Mutations in a nanobody directed at Cas2

The nanobody covers a stretch of β-sheet on the CRISPR-associated endoribonuclease Cas2, together with neighboring loops. Aliphatic and aromatic side chains make up much of this surface, with polar and charged groups among them, and the binder meets it with all three complementarity-determining regions (CDRs) and several framework residues. Every structure and effect on binding described here is computed, not measured.

Target sequence: MFVILVYDAGEKRVQKFHKACKKFLHWVQLSVFEGELSKAQLEQLKFELKALMKPEEDSVIIYTFRTRHYFSREVMGKKKGDPDSIFV

Starting binder: QVQLQESGGGLVQAGGSLKLSCTASGLTGGLLWAGWFRQIARKKREFVASINSDGSYTNYLDSVKGRFIISRDDAKNTLYLQMNSLKPEDTAVYYCAALVLLRRGGSSSYFLYWGQGTQVTVSS

The predicted pose of the binder on its target:
């Protein structure tokens, strides 16, 4: 499945997030990563990021392809608001 | 509101070319990640190509490398996909997508926006 991942992490953790994401995905720019992952690879990356994160401060937003019409959006950690999906 | 609109699709013979456009409106900033996906006949959508904000990063689906070229024109807020040497298996609805930084209520986050799609049909 194709994945776009964006994180917002505290400065003490940002380099660890970057290192973890680079094992699975291609760095695009800033804290944005992309790539093709299996379900097992995505679950492993999520596990590693959850272990690194401070949920009240950090957030990870994951967009995955859905089979028909829309990206699936998942947020781990601190909520960053919802997309304006009705206006896309 | 951010809106994406594709254009440039149509019917073309195998070996031909098409150039797709995706124009973004309602932006308060630039596009950070932008790309093309395609939906082949009710199968899952597949990634086709992507480009970052300054064009220093591009990525392509292996089956389109060397045939398709992604580009952007920031003055027009437009993303392009030049499709050359088209094959019947390239027949799909092509969608553009863009990751946009938006500020809401004193915080900011990245939101992925998605166009309505444009049909490309390649006949043998």
């Amino acid at each position: 499945m194709f994945v776009i991942l964006v994180y917002d992490a505290g400065e003490k953790r940002v380099q660890k997030f970057h290192k973890a994401c680079k094992k699975f995905l291609h760095w695009v720019q800033l804290s944005v990563f992309e790539g093709e992952l299996s379900k097992a690879q995505l679950e492993q990356l999520k596990f590693e990021l959850k272990a690194l994160m401070k949920p009240e401060e950090d957030s990870v937003i994951i967009y995955t392809f859905r089979t028909r019409h829309y990206f699936s959006r998942e947020v781990m950690g601190k909520k960053k608001g919802d997309p304006d999906s009705i206006f896309v | 509101q951010v809106q994406l609109q594709e254009s440039g699709g149509g019917l073309v013979q195998a070996g031909g070319s098409l150039k797709l456009s995706c124009t973004a409106s309602g932006l308060t900033g630039g596009l950070l990640w932008a790309g093309w996906f395609r939906q082949i006949a009710r199968k899952k959508r597949e990634f086709v190509a992507s480009i970052n904000s300054d064009g220093s990063y591009t990525n392509y689906l292996d089956s389109v490398k060397g045939r398709f070229i992604i580009s952007r024109d920031d003055a027009k807020n437009t993303l392009y996909l030049q499709m050359n040497s088209l094959k019947p298996e390239d027949t799909a609805v092509y969608y553009c997508a863009a990751l946009v930084l938006l500020r809401r209520g004193g915080s900011s986050s990245y939101f992925l926006y998605w166009g309505q799609g444009t049909q490309v049909t390649v006949s043998s």

Residues are numbered sequentially along each chain, not by an antibody scheme. All mutations are in the binder, and each variant is made from and compared with the incumbent, the best design so far.

(1) Y113V shortens a CDR3 tyrosine that only grazes Cas2 Asp84. The variant is predicted to bind on par with the starting design, which remains the incumbent. Val113 makes no lasting contact, and binder Phe111 loses its packing against Cas2 Asp82 and Pro83. These loop contacts appear to contribute little.

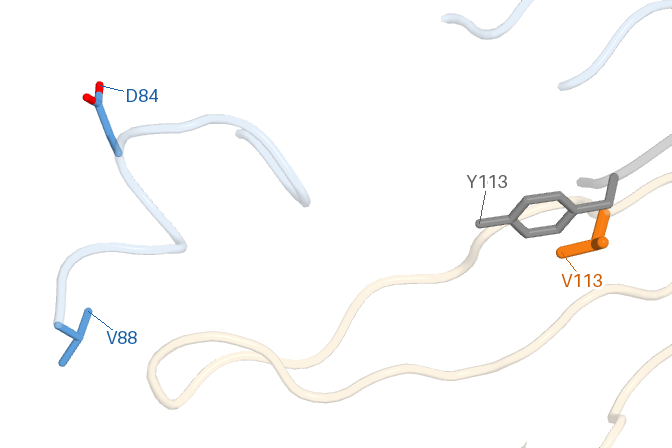
Y113V near Cas2 Asp84 and Val88, with the old side chain in gray, the new one in orange and target residues in blue. The close-ups each come from a single predicted structure, whose polar contacts are dashed; a bond that most other predictions lack is treated as absent in the text.

(2) Y57F, Y110F and F111Y exchange aromatic residues. In CDR2, Tyr57 lies against Cas2 His26, Val28 and Glu34 and hydrogen-bonds to Glu34. In CDR3, Tyr110 touches Cas2 Val6 and bonds through its backbone to Tyr63, while Phe111 covers Cas2 Arg73 and Gly81 to Pro83. Were the binder to take on all three, predicted binding would be about the same, so the incumbent stays. Phe57 loses only the hydrogen bond, Phe110 keeps both contacts, and Tyr111 trades Cas2 Arg73 for a bond to the Gly81 backbone. Keeping the rings seems sufficient in this background.

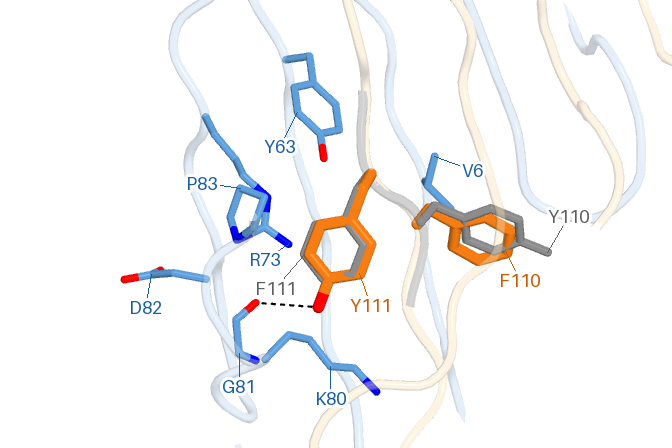
F111Y and Y110F with Cas2 Val6, Tyr63, Arg73 and Lys80 to Pro83.

(3) F111M, L112G and Y113L alter consecutive CDR3 residues. Between the loop-facing Phe111 and Tyr113, Leu112 rests on Cas2 Ile4, Tyr63 and Phe71 and makes a backbone hydrogen bond to Tyr63. The computed verdict is greatly reduced binding. The binder can no longer be placed reliably. Glycine removes a hydrophobic side chain and loosens the backbone, a plausible cause that cannot be separated from the other mutations.

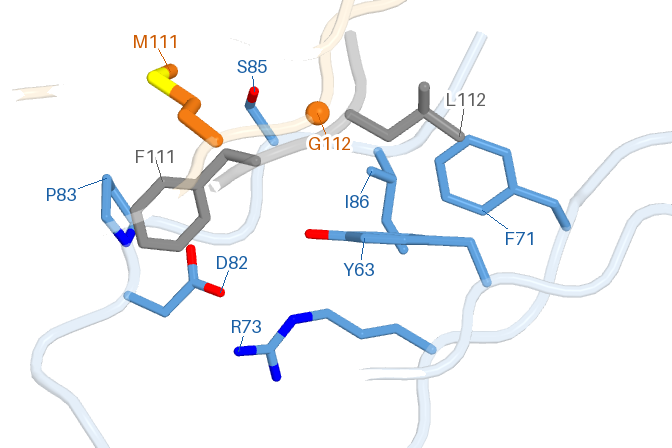
F111M and L112G with Cas2 Tyr63, Phe71, Arg73, Asp82 and Pro83.

(4) S50I replaces a CDR2 serine that hydrogen-bonds to Cas2 Glu34. The variant is expected to bind more weakly than the incumbent. The binder adopts a different pose, with Ile50 against Cas2 Phe65. A bulky, nonpolar side chain probably cannot be accommodated beside the carboxylate that the hydroxyl satisfies.

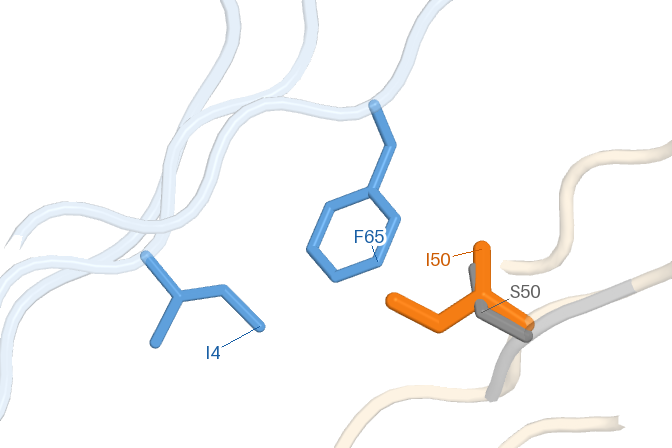
S50I with Cas2 Ile4 and Phe65, the old binder superimposed on the new pose.

(5) Y110A removes the CDR3 ring that lies on Cas2 Val6. Were the binder to adopt it, the predicted result would be weaker binding. Ala110 retains the backbone bond to Cas2 Tyr63, but the pose shifts, and binder Trp33 leaves Cas2 Val28 and Glu34 for Phe65. The ring may help hold the whole binder in register on the sheet.

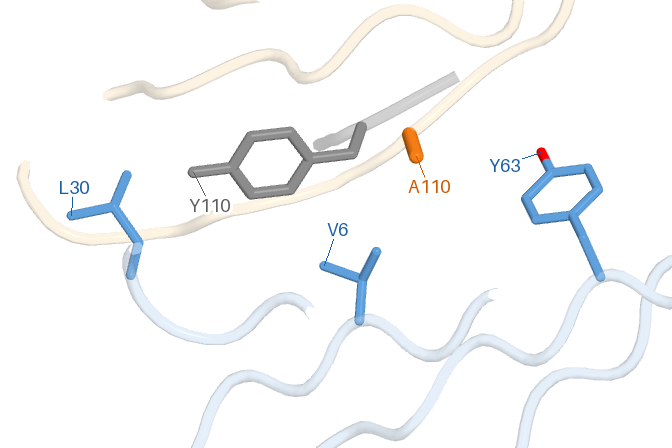
Y110A with Cas2 Val6, Leu30 and Tyr63.

(6) S108R lengthens a CDR3 residue that just brushes Cas2 Lys80. The modelled verdict is improved binding, and this variant becomes the incumbent. Arg108 forms a salt bridge with Cas2 Asp8 and a backbone hydrogen bond to Lys80. The gain likely comes from a long cationic side chain reaching an acidic group that serine leaves unengaged.

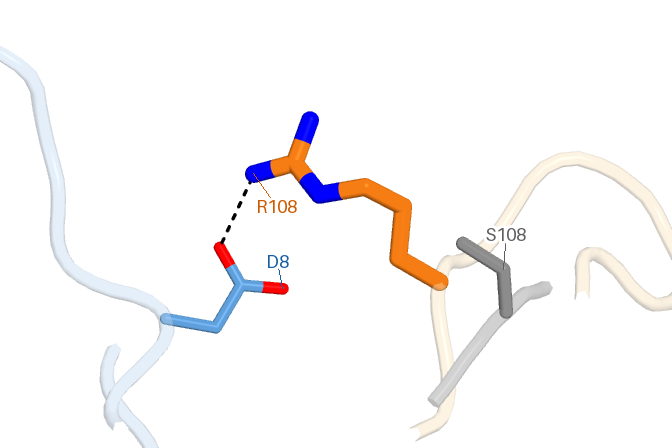
S108R with Cas2 Asp8.

(7) Y57L puts an aliphatic residue in place of the tyrosine spanning Cas2 His26, Val28 and Glu34. The variant is predicted to bind far more weakly than the incumbent. Leu57 gives up all these partners and touches Cas2 Trp27 instead. Since phenylalanine is tolerated in variant 2, the flat ring probably matters more than the hydroxyl, and hydrophobicity alone does not replace it.

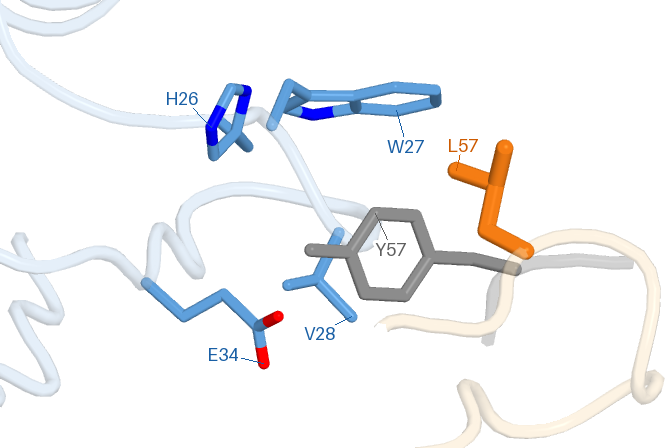
Y57L with Cas2 His26, Trp27, Val28 and Glu34.

(8) Y57E, R104K and S109T change the same tyrosine and two CDR3 residues. In the incumbent, Arg104 has no stable partner and Ser109 skims Cas2 Lys80 and Gly81. Taking on these mutations would bring a large loss of predicted binding. Lys104 reaches Cas2 Ile86 and Phe87, and Thr109 hydrogen-bonds to Cas2 Arg73, but Glu57 keeps only a marginal contact with Cas2 Val28. Losing the ring and placing a negative charge near Cas2 Glu34 may outweigh the added contacts.

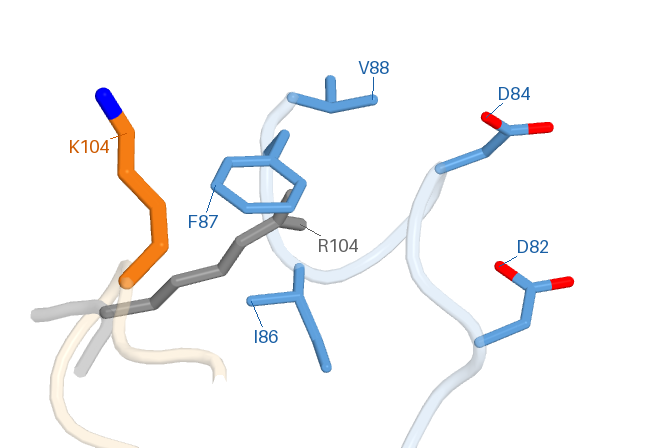
R104K with Cas2 Asp82, Asp84, Ile86, Phe87 and Val88.

(9) G30T in CDR1 accompanies L102E and R104M in CDR3, and none of the original residues touches the target consistently. The computed verdict is improved binding, and all three join S108R in the incumbent. The new residues also lack persistent contacts. Elsewhere, binder Leu31 gains a backbone bond to Cas2 Gln29, and binder Asn52 and Leu99 meet Cas2 Val28 and Val6, respectively. The loops may settle differently, but direct contacts do not explain the gain, and no single mutation can be credited.

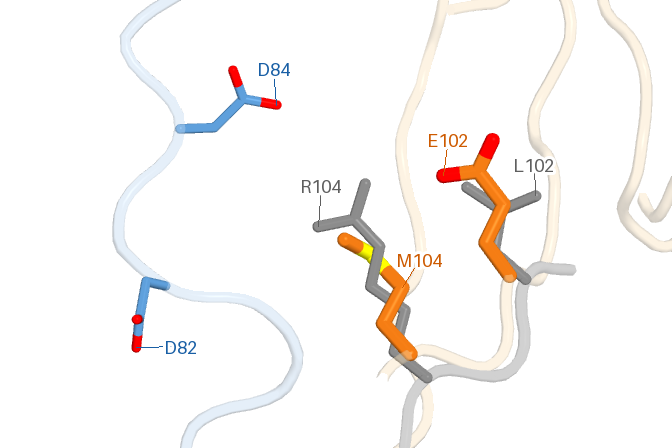
R104M and L102E with Cas2 Asp82 and Asp84.

(10) W33F shrinks a CDR1 residue that sits on Cas2 Ile4 and Val28 and hydrogen-bonds to Glu34. The variant is predicted to bind more weakly than the incumbent. Phe33 retains only Cas2 Ile4, and binder Leu99 loses Cas2 Val6 and Val32. The indole seems suited to this mixed patch because it offers both a broad nonpolar face and an NH donor.

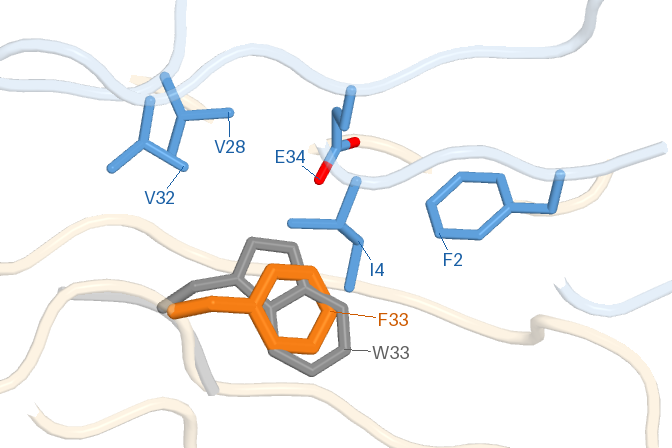
W33F with Cas2 Phe2, Ile4, Val28, Val32 and Glu34.

(11) L112N replaces the leucine now nestled against Cas2 Tyr63, Phe65 and Phe71. Were the binder to carry it, the expected result would be a large loss of binding. No dependable bound arrangement emerges. Asparagine is close to leucine in size, so the likely penalty is burying a polar amide among aromatic rings.

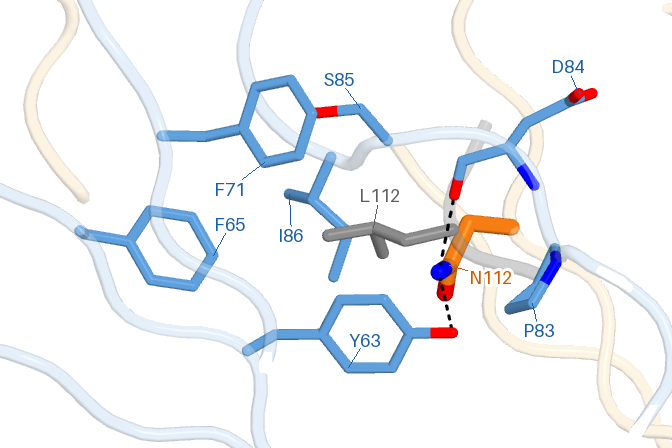
L112N with Cas2 Tyr63, Phe65, Phe71 and Pro83 to Ile86.

(12) Y57F, R108F and L112I change the residues that engage Cas2 Glu34, Asp8 and the aromatic cluster around Tyr63, respectively. The predicted verdict is sharply reduced binding. The binder's placement is too uncertain to assign contacts. Y57F is tolerated in variant 2, so suspicion falls on the lost charge at position 108 or on β-branching at position 112, although neither is isolated.

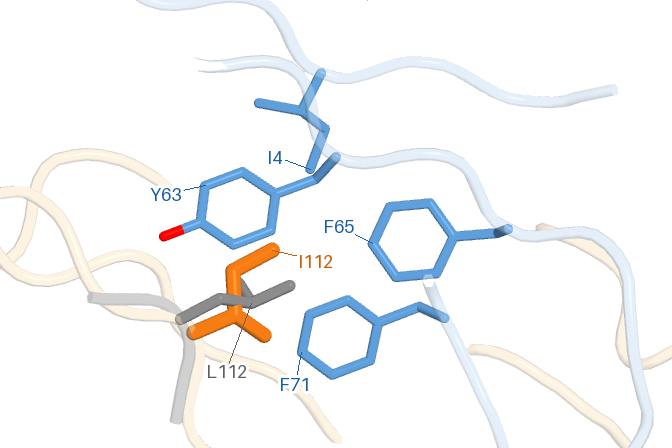
L112I with Cas2 Ile4, Tyr63, Phe65 and Phe71.

(13) L31I, L99M and Y110F span CDR1 and CDR3. Leu31 bonds through its backbone to Cas2 Gln29, and Leu99 contacts Cas2 Val6, Val32 and Tyr63. Tyr110 now lies against Cas2 Val6, Asp8, Ile61 and Lys80, with a hydrogen bond to Asp8 and backbone bonds to Tyr63 and Arg73. The variant is expected to bind far more weakly than the incumbent. Met99 preserves the leucine's contacts, but Ile31 disengages and Phe110 keeps only Cas2 Val6. The Tyr110 hydroxyl may matter more than in variant 2 because it now has a partner, though the other mutations could contribute.

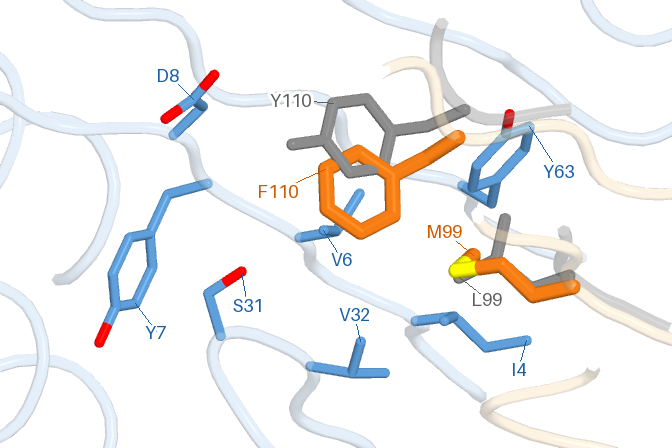
Y110F and L99M with Cas2 Ile4, Val6, Asp8, Val32 and Tyr63.

(14) Y57R, G106S and R108A replace the ring over Cas2 His26, Val28 and Glu34, a CDR3 glycine with no regular partner, and the arginine paired with Cas2 Asp8. Adopting them would cause a large drop in modelled binding. Arg57 touches Cas2 Trp27 and Val28 and bonds to the Trp27 backbone, but forms no salt bridge with Glu34. Ala108 cannot pair with Cas2 Asp8, and binder Tyr110 also loses that residue. Disengaging from both acidic sites probably accounts for the decline.

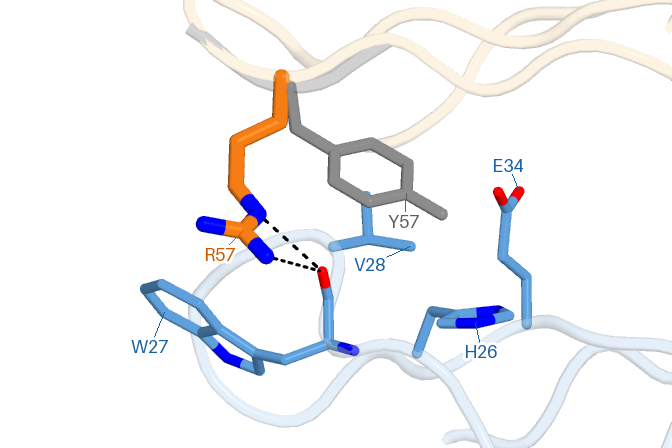
Y57R with Cas2 His26, Trp27, Val28 and Glu34.

(15) L112Y enlarges the residue that meets Cas2 Tyr63, Phe65 and Phe71. The variant is predicted to show much weaker binding than the incumbent. Tyr112 still touches Cas2 Tyr63 and Phe71 but loses Phe65 and the backbone bond to Tyr63, and binder Tyr110 no longer bonds to Cas2 Asp8. The larger ring may lever CDR3 out of position, so an aromatic patch does not necessarily favor an aromatic partner.

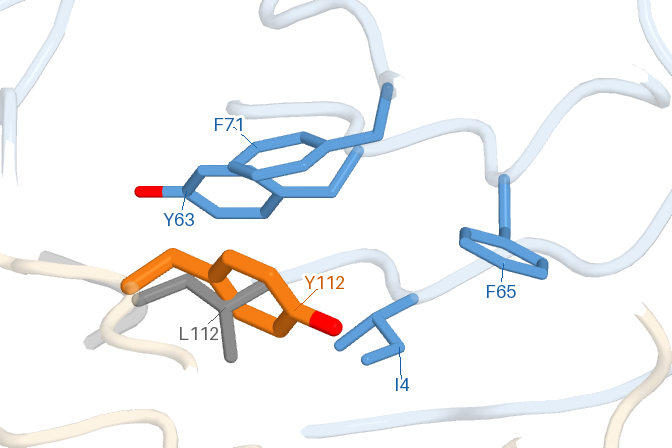
L112Y with Cas2 Ile4, Tyr63, Phe65 and Phe71.

(16) S53T adds a methyl group to a CDR2 serine whose backbone and side chain both hydrogen-bond to Cas2 Gln29. Were the binder to take it on, predicted binding would be essentially unchanged, and the incumbent keeps serine. Thr53 preserves both bonds and adds packing against the same glutamine. The retained hydroxyl likely explains the tolerance.

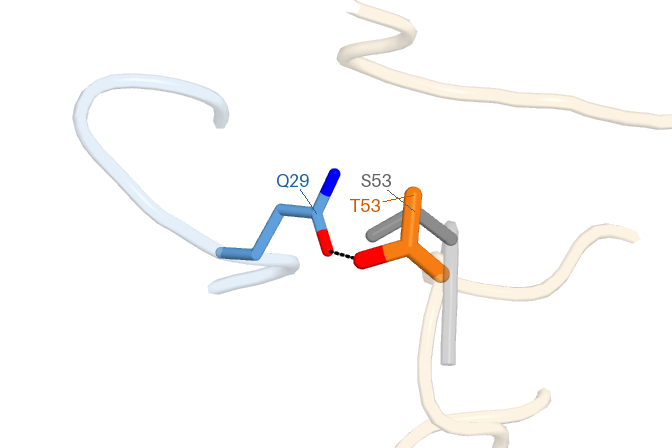
S53T with Cas2 Gln29.

(17) S109Q, F111K and L112V alter CDR3, where Ser109 lightly touches Cas2 Lys80 and Gly81, Phe111 leans on Cas2 Gly81, and Leu112 occupies the aromatic cluster. The computed verdict is reduced binding. Gln109 contacts Cas2 Gly81, Lys111 scarcely reaches Cas2 Tyr63, and Val112 retains only packing against that tyrosine, without the backbone bond. Valine is plausibly too short to span the cluster, although its effect is not isolated.

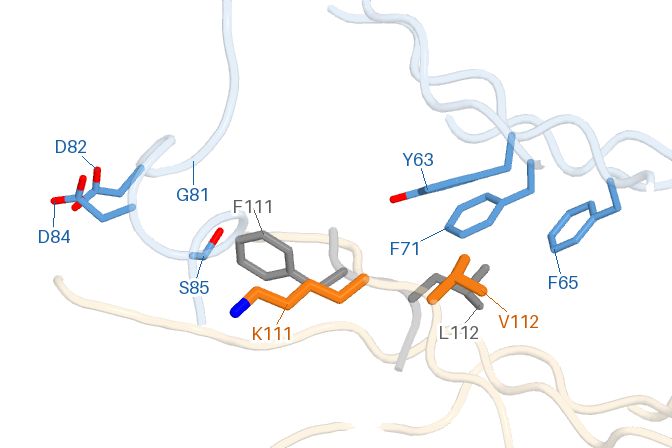
L112V and F111K with Cas2 Tyr63, Phe65, Phe71, Gly81 and Asp82.

The best design overall is variant 9, which carries G30T, L102E, R104M and S108R. It is predicted to bind far better than the starting design, with moderate confidence in the modelled interface.

Final binder: QVQLQESGGGLVQAGGSLKLSCTASGLTGTLLWAGWFRQIARKKREFVASINSDGSYTNYLDSVKGRFIISRDDAKNTLYLQMNSLKPEDTAVYYCAALVLERMGGSRSYFLYWGQGTQVTVSS

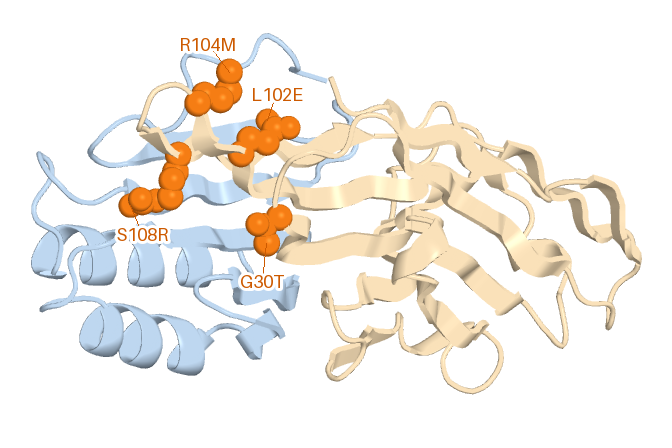
The final complex, with Cas2 in pale blue, the binder in pale orange and the side chains that differ from the start as orange spheres.

The predictions favor a binder that fits the hydrophobic sheet of Cas2 closely while satisfying its Asp8 and Glu34. In CDR3, this means leucine at position 112 against Cas2 Tyr63, Phe65 and Phe71, tyrosine at 110 over Cas2 Val6 and bonded to Asp8, and arginine at 108 to pair with the same aspartate. Around Cas2 Val28 and Glu34, they favor tryptophan at binder position 33, an aromatic ring at 57 and a small hydrogen-bonding residue at 50. Either serine or threonine at 53 serves Cas2 Gln29. Framework residues Phe37, Phe47 and Trp114 cover Cas2 Phe2, Phe65 and Phe71 between them, but are untested.

Binder Thr30, Glu102 and Met104 are favored as a set, for reasons the contacts leave open, and position 113 appears permissive. The changes to avoid are a polar or differently shaped side chain at 112, loss of the ring at 57 or 110, a smaller ring at 33 and nonpolar bulk at 50. New contacts elsewhere on the target are not predicted to make up for these losses.